Substitutions in a minibinder against a Corynebacterium Asp23/Gls24 protein

The target was an Asp23/Gls24 family envelope stress response protein from Corynebacterium, or possibly one domain of it. Its site comprised a β-strand and the neighbouring helices and loops. All structures and outcomes described here came from computation, and none was measured in an experiment.

Target sequence: MAATQAPQLEVADARSIASKVKDVHGVAGLHSGRFGEVALLYPGERISGLRRVSGAGELHIEIHITADFSAGMNLHDLASDIRDVAQKACSIDLGRVDVIFSDATDSSTSTQ

Starting binder, 65 residues: QKRYYFYIRIDQDKKGNPAVFEKETDDREELKRLLKRIKENKVEYSEYKVISDGKFMSIEEFLAQ

In silico complex, binder last:
Amino acid sequence: MAATQAPQLEVADARSIASKVKDVHGVAGLHSGRFGEVALLYPGERISGLRRVSGAGELHIEIHITADFSAGMNLHDLASDIRDVAQKACSIDLGRVDVIFSDATDSSTSTQ
Amino acid sequence: QKRYYFYIRIDQDKKGNPAVFEKETDDREELKRLLKRIKENKVEYSEYKVISDGKFMSIEEFLAQ
């Protein structure tokens, strides 16, 4: 008999995912939601832009993105890149990764 | 009271997990600018919803207002 449980996403993995996804070409940033409600919460730390989907039998997260349209990225390709980077940044299998584009900008064409 | 909602399905991976664009706002001009950029970038989608004051409409109808 095999027991099935969704594994925990450790803070180190959550931090790594958020950091690496922010660096993907076409990502202007992670989006913390309208009220800052999109976050993973750990003792003494919150990782904005990631949210766990409860009730799943597997690890299932949402990644909320502000897309950079000035980068000229195809959003289909961008979503694929985000999923790939997130999985590579994580030490365990992510199960399901939903990419949620919550806003867009074209402010990344030059740095200050 | 009044609320604008927008959703499109951009893609799905081999497991059937979607990538979506989703926004809820009270700022009509913000949503118009966003939808114009989605069209300008020729974003392909398999389905969408635009809701304005509880009424479904096309992206084109929303932009025409």

In the starting model, the binder's second strand paired with the target's V99 and F101 through backbone hydrogen bonds. The binder's first strand, first helix and following loop lay against the target's F69, L75 and H76. Each mutant was made from, and compared with, the best design so far, called the template.

E44→Y replaced a binder loop glutamate whose backbone hydrogen-bonded to the target's H76. Predicted binding was improved, and the mutant became the template. Y44 made no persistent target contact, but the binder's N41 gained hydrogen bonds to the target backbone at M73 and L75, while some packing on the target's F69 and D106 was lost. The benefit may have been indirect, through how the loop settled.

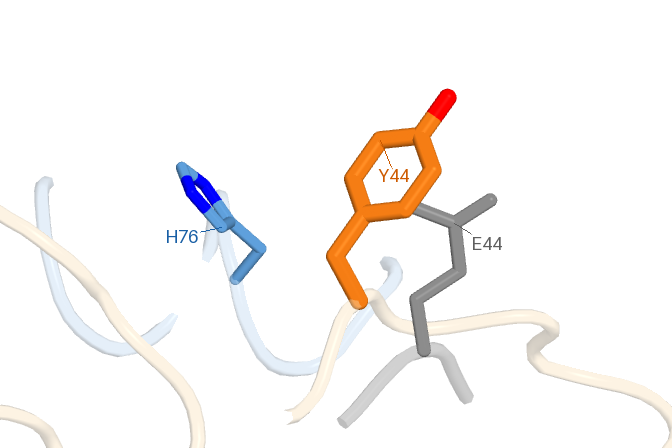
E44→Y beside the target's H76, with the old side chain in gray, the new one in orange and target residues in blue. These views use one predicted model apiece and draw its polar contacts as dashes; some don't hold up in repeat predictions, and the text doesn't count them.

N41→Q and V43→G came together. The binder's helix residue N41 had packed on the target's N74 and L75 besides making those hydrogen bonds, and loop residue V43 had touched L75. Predicted binding was essentially unchanged, so the template stayed. Q41 retained only the N74 packing, and G43 grazed N74. Renewed contact between the binder's I38 and the target's F69 may have offset the losses.

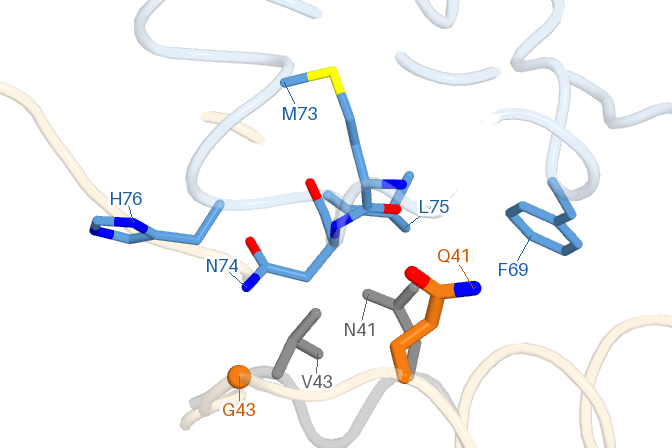
N41→Q and V43→G near the target's F69, M73, N74, L75 and H76.

V43→S put a small polar residue in place of the valine resting on the target's L75. This mutant ranked worse. Serine hydrogen-bonded to the L75 backbone, but the binder's N41 lost its bonds to M73 and L75. Since glycine had been tolerated here alongside Q41, lost valine packing seemed an incomplete explanation; the hydroxyl may have competed with N41.

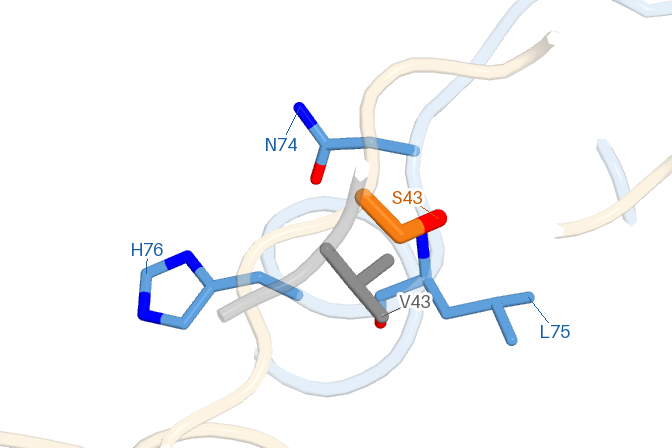
V43→S beside the target's N74, L75 and H76.

In the binder's second strand, P18→Q replaced a proline that only brushed the target's R83. The substitution was predicted to be tolerated, without displacing the template. Glutamine has the backbone NH that proline lacks, and the Q18 backbone bonded to the target's V99, R83 and D98. However, the binder's D13 lost its salt bridge to R83 and N17 its hydrogen bond there, perhaps cancelling the gain.

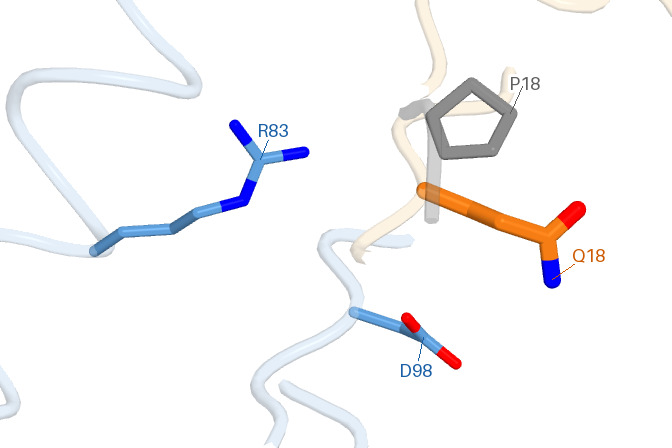
P18→Q with the target's R83 and D98.

Farther along that strand, E22→Q removed the charge from a residue whose backbone paired with the target's F101. Predicted binding was about the same, and the template was retained. Q22 preserved the pairing and added packing on the target's I100, evidently to little effect.

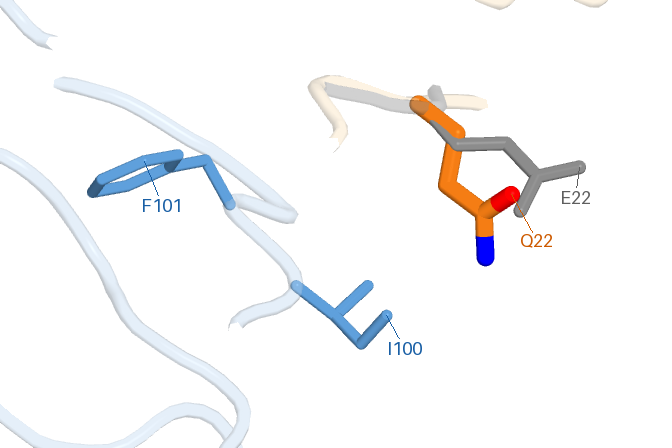
E22→Q beside the target's I100 and F101.

The next mutant combined P18→Q with N41→L, replacing the proline near the target's R83 and the asparagine that contacted its M73, N74 and L75. The modelled interface improved, and both substitutions were carried forward. Q18 again paired with the target's V99, while L41 traded the asparagine's contacts for packing on the target's F69, which the binder's F21 also touched again. Because P18→Q alone had made little difference, leucine probably supplied the advantage, at least alongside Q18, by adding nonpolar surface around that aromatic ring.

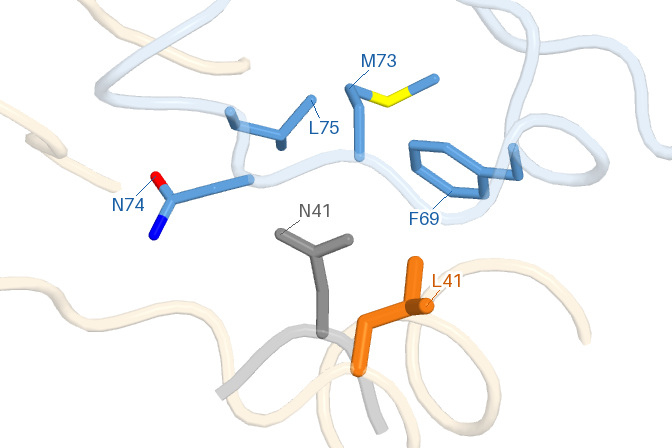
N41→L among the target's F69, M73, N74 and L75.

E22→W placed a large aromatic residue at the binder position paired with the target's F101. Predicted binding was reduced, and the mutant was dropped. The backbone bond persisted and tryptophan gained nothing new, so the contacts did not explain the decline.

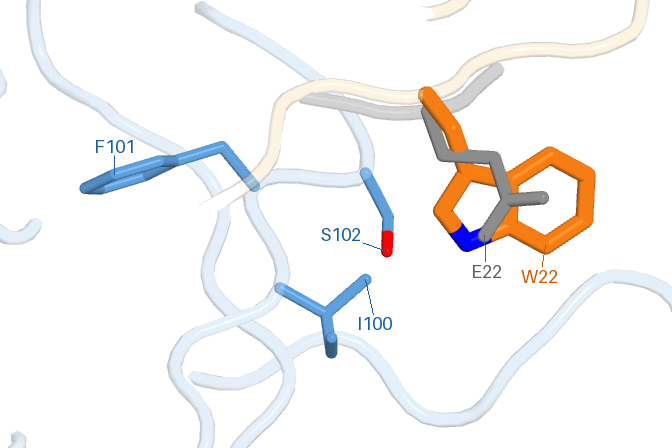
E22→W near the target's I100, F101 and S102.

N17→L and R37→N altered the binder's second strand and first helix. N17 had touched the target's R83 and hydrogen-bonded to its V97 backbone. R37 had lain against the target's F69 and D106, bonding to the backbone of the former and forming a salt bridge with the latter. The mutant ranked far worse. It could not be placed reliably on the target, leaving no new contacts to interpret. Lost polar interactions at either position could have been responsible.

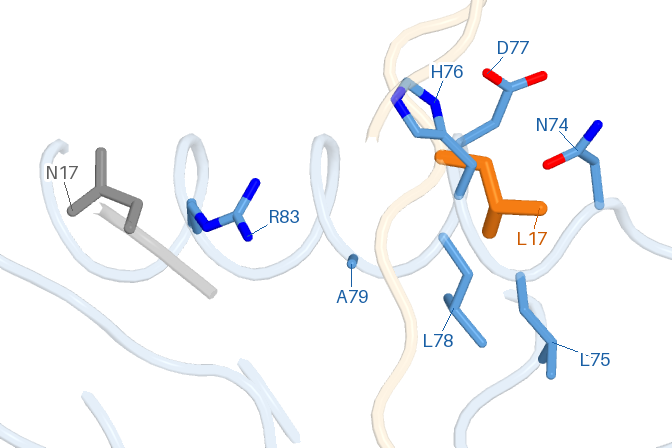
N17→L, with the mutant laid onto the template's pose, near the target's L75, H76, A79 and R83.

N17→D and K23→R changed that same asparagine and a strand lysine that formed a salt bridge with the target's D103. The modelled interface deteriorated. R23 kept the bridge, and D17 formed another with the target's R96, but it no longer hydrogen-bonded to V97 and sat near the target's acidic D98. Repulsion was a plausible cause, although the two substitutions were not separated.

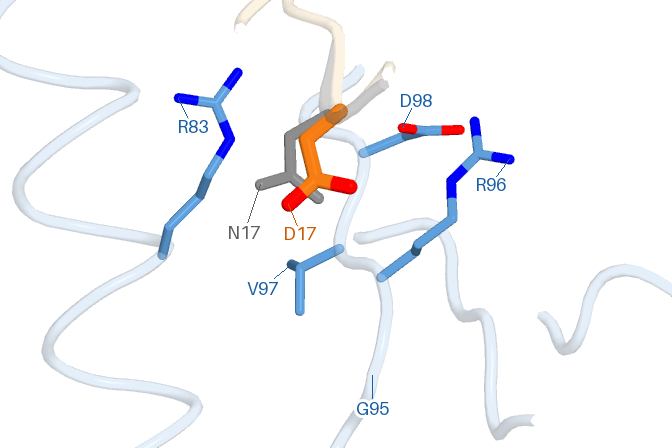
N17→D with the target's R83, R96, V97 and D98.

F21→Y added a hydroxyl to a strand residue nestled against the target's F69, F101, D103 and A104, while R37→L removed the arginine bridging to its D106. Predicted binding was greatly reduced, and no trustworthy arrangement of the complex emerged. Burying a hydroxyl can be costly and leucine cannot form a salt bridge, so either change might have contributed.

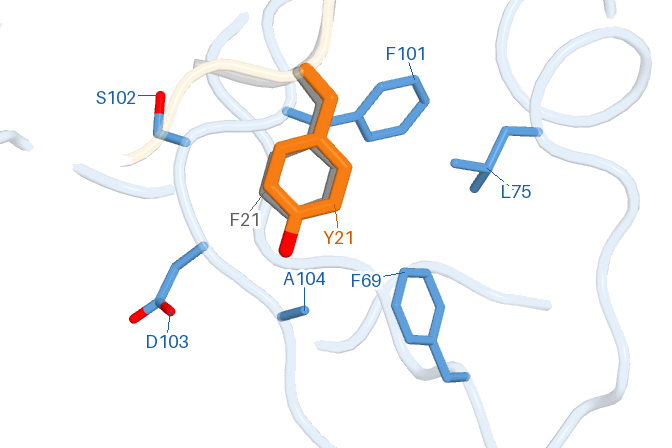
F21→Y among the target's F69, L75, F101, D103 and A104.

R37→E, on its own, reversed the charge of the helix residue that held the target's F69 and D106. It was predicted to be severely damaging. E37 still touched F69, but the hydrogen bond and salt bridge were gone, and a negative charge now faced D106. The binder's L34 also lost contact with F69. This suggested that arginine's polar interactions mattered, consistent with both double mutants that had removed it.

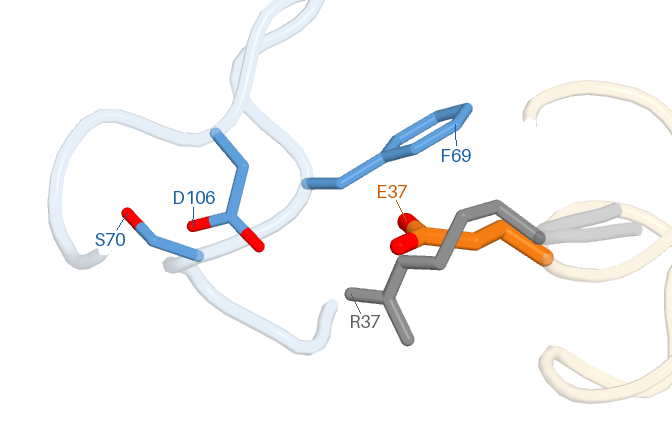
R37→E beside the target's F69, S70 and D106.

K23→L exchanged the binder lysine bridging to the target's D103 for a hydrophobic residue. Predicted binding was more or less unchanged, and lysine stayed in the template. L23 merely skimmed the target's S102. This salt bridge therefore appeared dispensable, as is common where water competes for the charges.

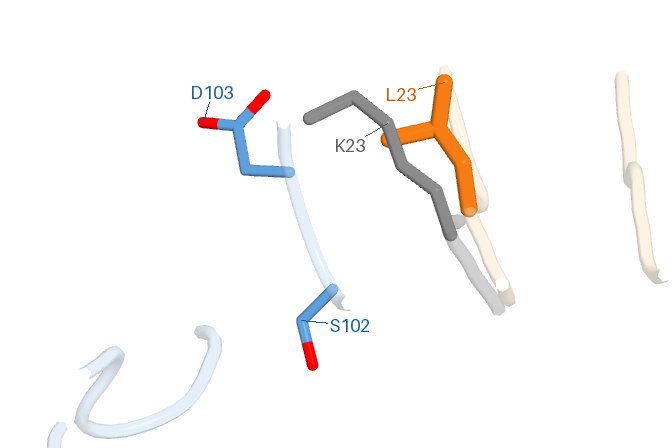
K23→L near the target's S102 and D103.

Q18→D introduced an acid where the binder's backbone bonded to the target's R83, D98 and V99. The mutant ranked about level with the template and was not adopted. D18 kept those bonds despite lying close to the like-charged D98, suggesting that this position worked mainly through its backbone.

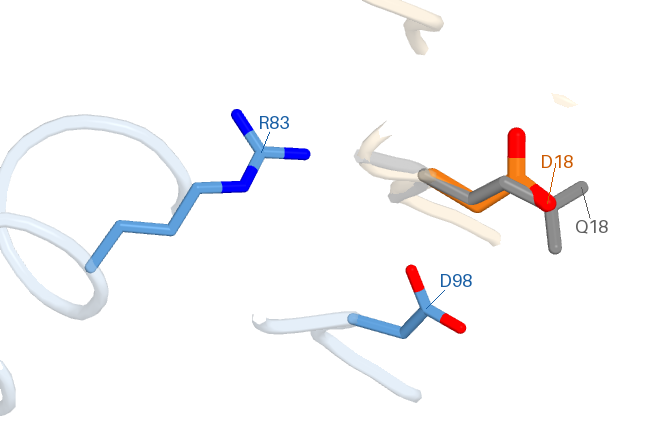
Q18→D with the target's R83 and D98.

F21→I and I38→A shrank two binder side chains that touched the target's F69, with F21 also reaching its F101, D103 and A104. The modelled interface deteriorated sharply. I21 contacted only the target's L75, and A38 scarcely reached F69. The pair probably hollowed out the hydrophobic centre of the interface, though the share due to each was unknown.

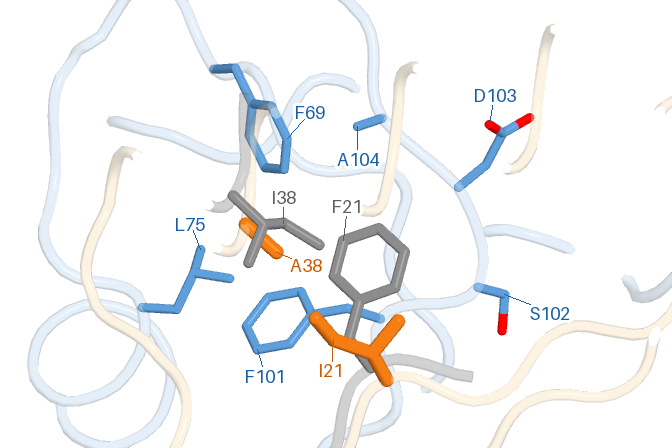
F21→I and I38→A among the target's F69, L75, F101, D103 and A104.

K42→I replaced a binder loop lysine that had no lasting contact with the target. Predicted binding was greatly improved, making this mutant the template. I42 packed against the target's L75 and H76, the binder's L41 gained packing and a backbone bond with L75, and the backbone of its I10 bonded to H76. Covering this patch with a nonpolar side chain apparently outweighed the losses, which included the salt bridge from the binder's D11 to the target's R83.

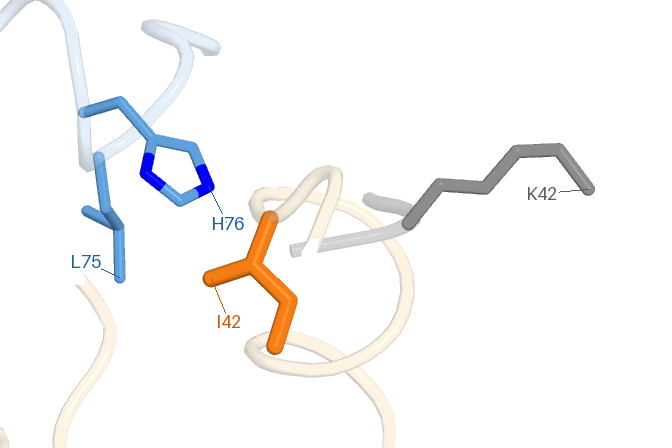
K42→I beside the target's L75 and H76, with the old binder laid onto the new pose.

V20→I and E22→Q changed two strand residues that paired with the target backbone, V20 at V99 and F101, and E22 at F101. The mutant ranked worse. Both new residues kept the pairing and touched the target's I100, but the binder's I10 lost its hydrogen bond to H76, and I42 its packing there. A small shift away from that histidine may have been the cost.

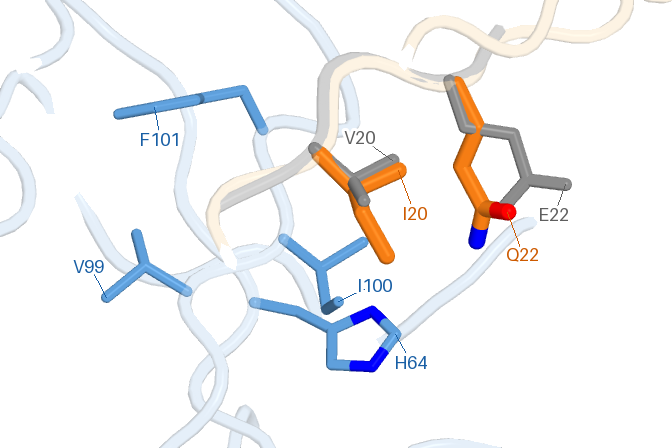
V20→I and E22→Q with the target's H64, V99, I100 and F101.

E22→Q was then made alone in this template, where glutamate still paired with the target's F101. It was predicted to be damaging. Q22 again reached I100, and the bond from the binder's I10 to H76 again disappeared. This substitution could thus have accounted for the preceding decline without V20→I. Since an earlier template had tolerated it, its effect seemed to depend on the surrounding interface.

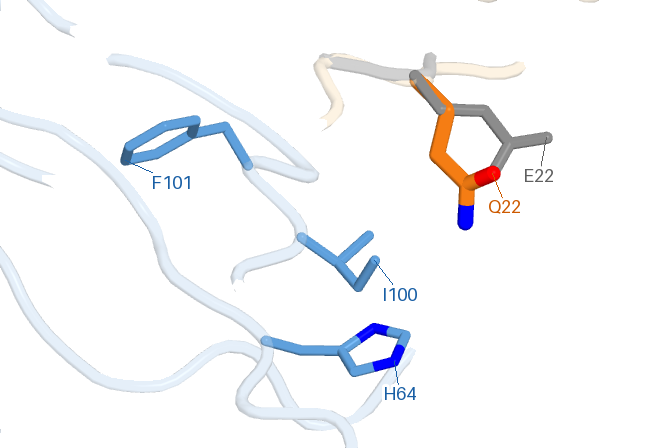
E22→Q near the target's H64, I100 and F101.

A19→V enlarged a strand residue in faint contact with the target's A79, R83 and V99. Predicted binding was effectively unchanged, so alanine remained. V19 fitted against the target's A79 and F101, but the binder's I10 and I42 lost interactions with H76, and Q18 lost its bond to R83. Gains and losses may have balanced.

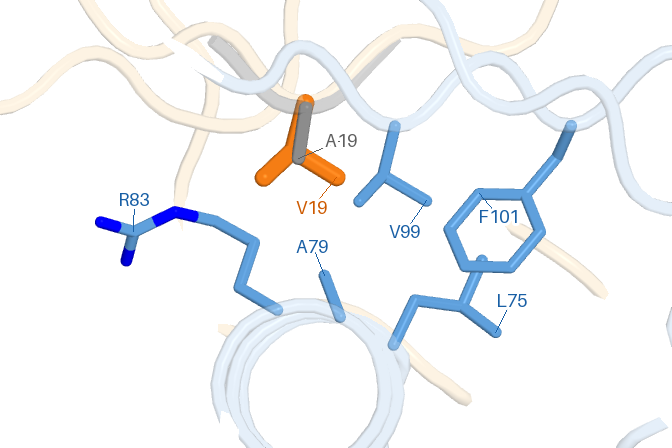
A19→V among the target's L75, A79, R83, V99 and F101.

Y44→E restored the original loop residue, replacing a tyrosine that by now both packed on the target's H76 and bonded to it through its backbone. The reversion ranked far worse. E44 kept the hydrogen bond, but neither it nor the binder's I42 packed on H76. In this template, the aromatic ring appeared to help seat the loop against the histidine.

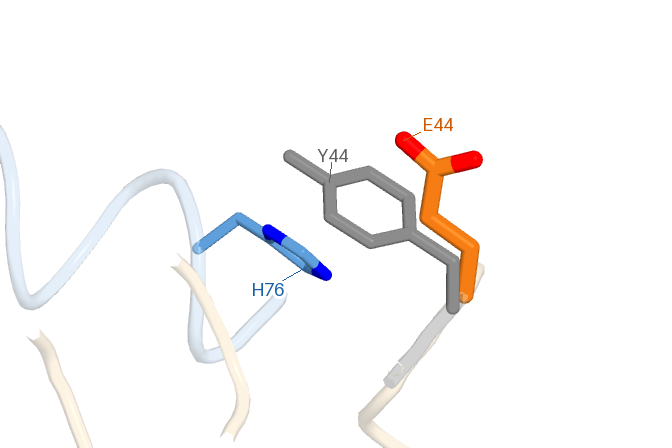
Y44→E beside the target's H76.

The best design overall carried P18→Q, N41→L, K42→I and E44→Y. It ranked far better than the starting binder, and its interface was predicted with confidence.

Final binder: QKRYYFYIRIDQDKKGNQAVFEKETDDREELKRLLKRIKELIVYYSEYKVISDGKFMSIEEFLAQ

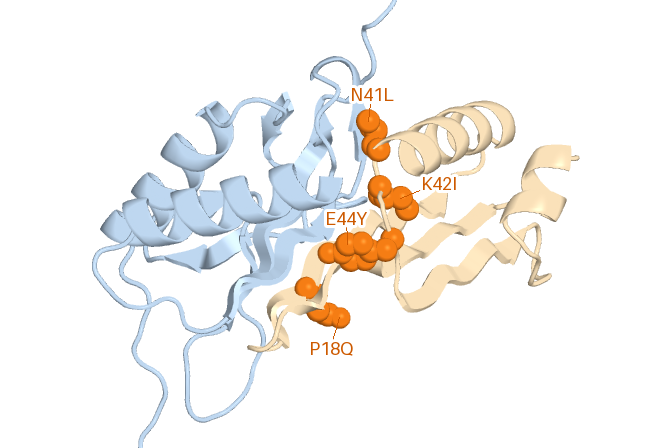
The whole final complex, with the target in pale blue, the binder in pale orange and the side chains that differ from the start as orange spheres.

Taken together, the predictions favoured a binder that paired a strand with the target's V99 and F101 and covered its F69, L75 and H76 with hydrophobic side chains. Binder positions 18, 20 and 22 supplied the backbone pairing. Glutamine or aspartate served at 18, while glutamate was preferred at 22. Leucine at 41, isoleucine at 42 and tyrosine at 44 suited the F69, L75 and H76 surface. The models also favoured keeping bulky nonpolar residues at 21 and 38, on evidence from double mutants only, and arginine at 37 opposite the target's D106, whereas the salt bridge from position 23 was optional.

The predictions argued against an acid at binder position 37 or 44, serine at 43, tryptophan at 22 (or glutamine there in the final template), and shrinking 21 and 38 together. Less certainly, they disfavoured an acid at 17, close to the target's D98.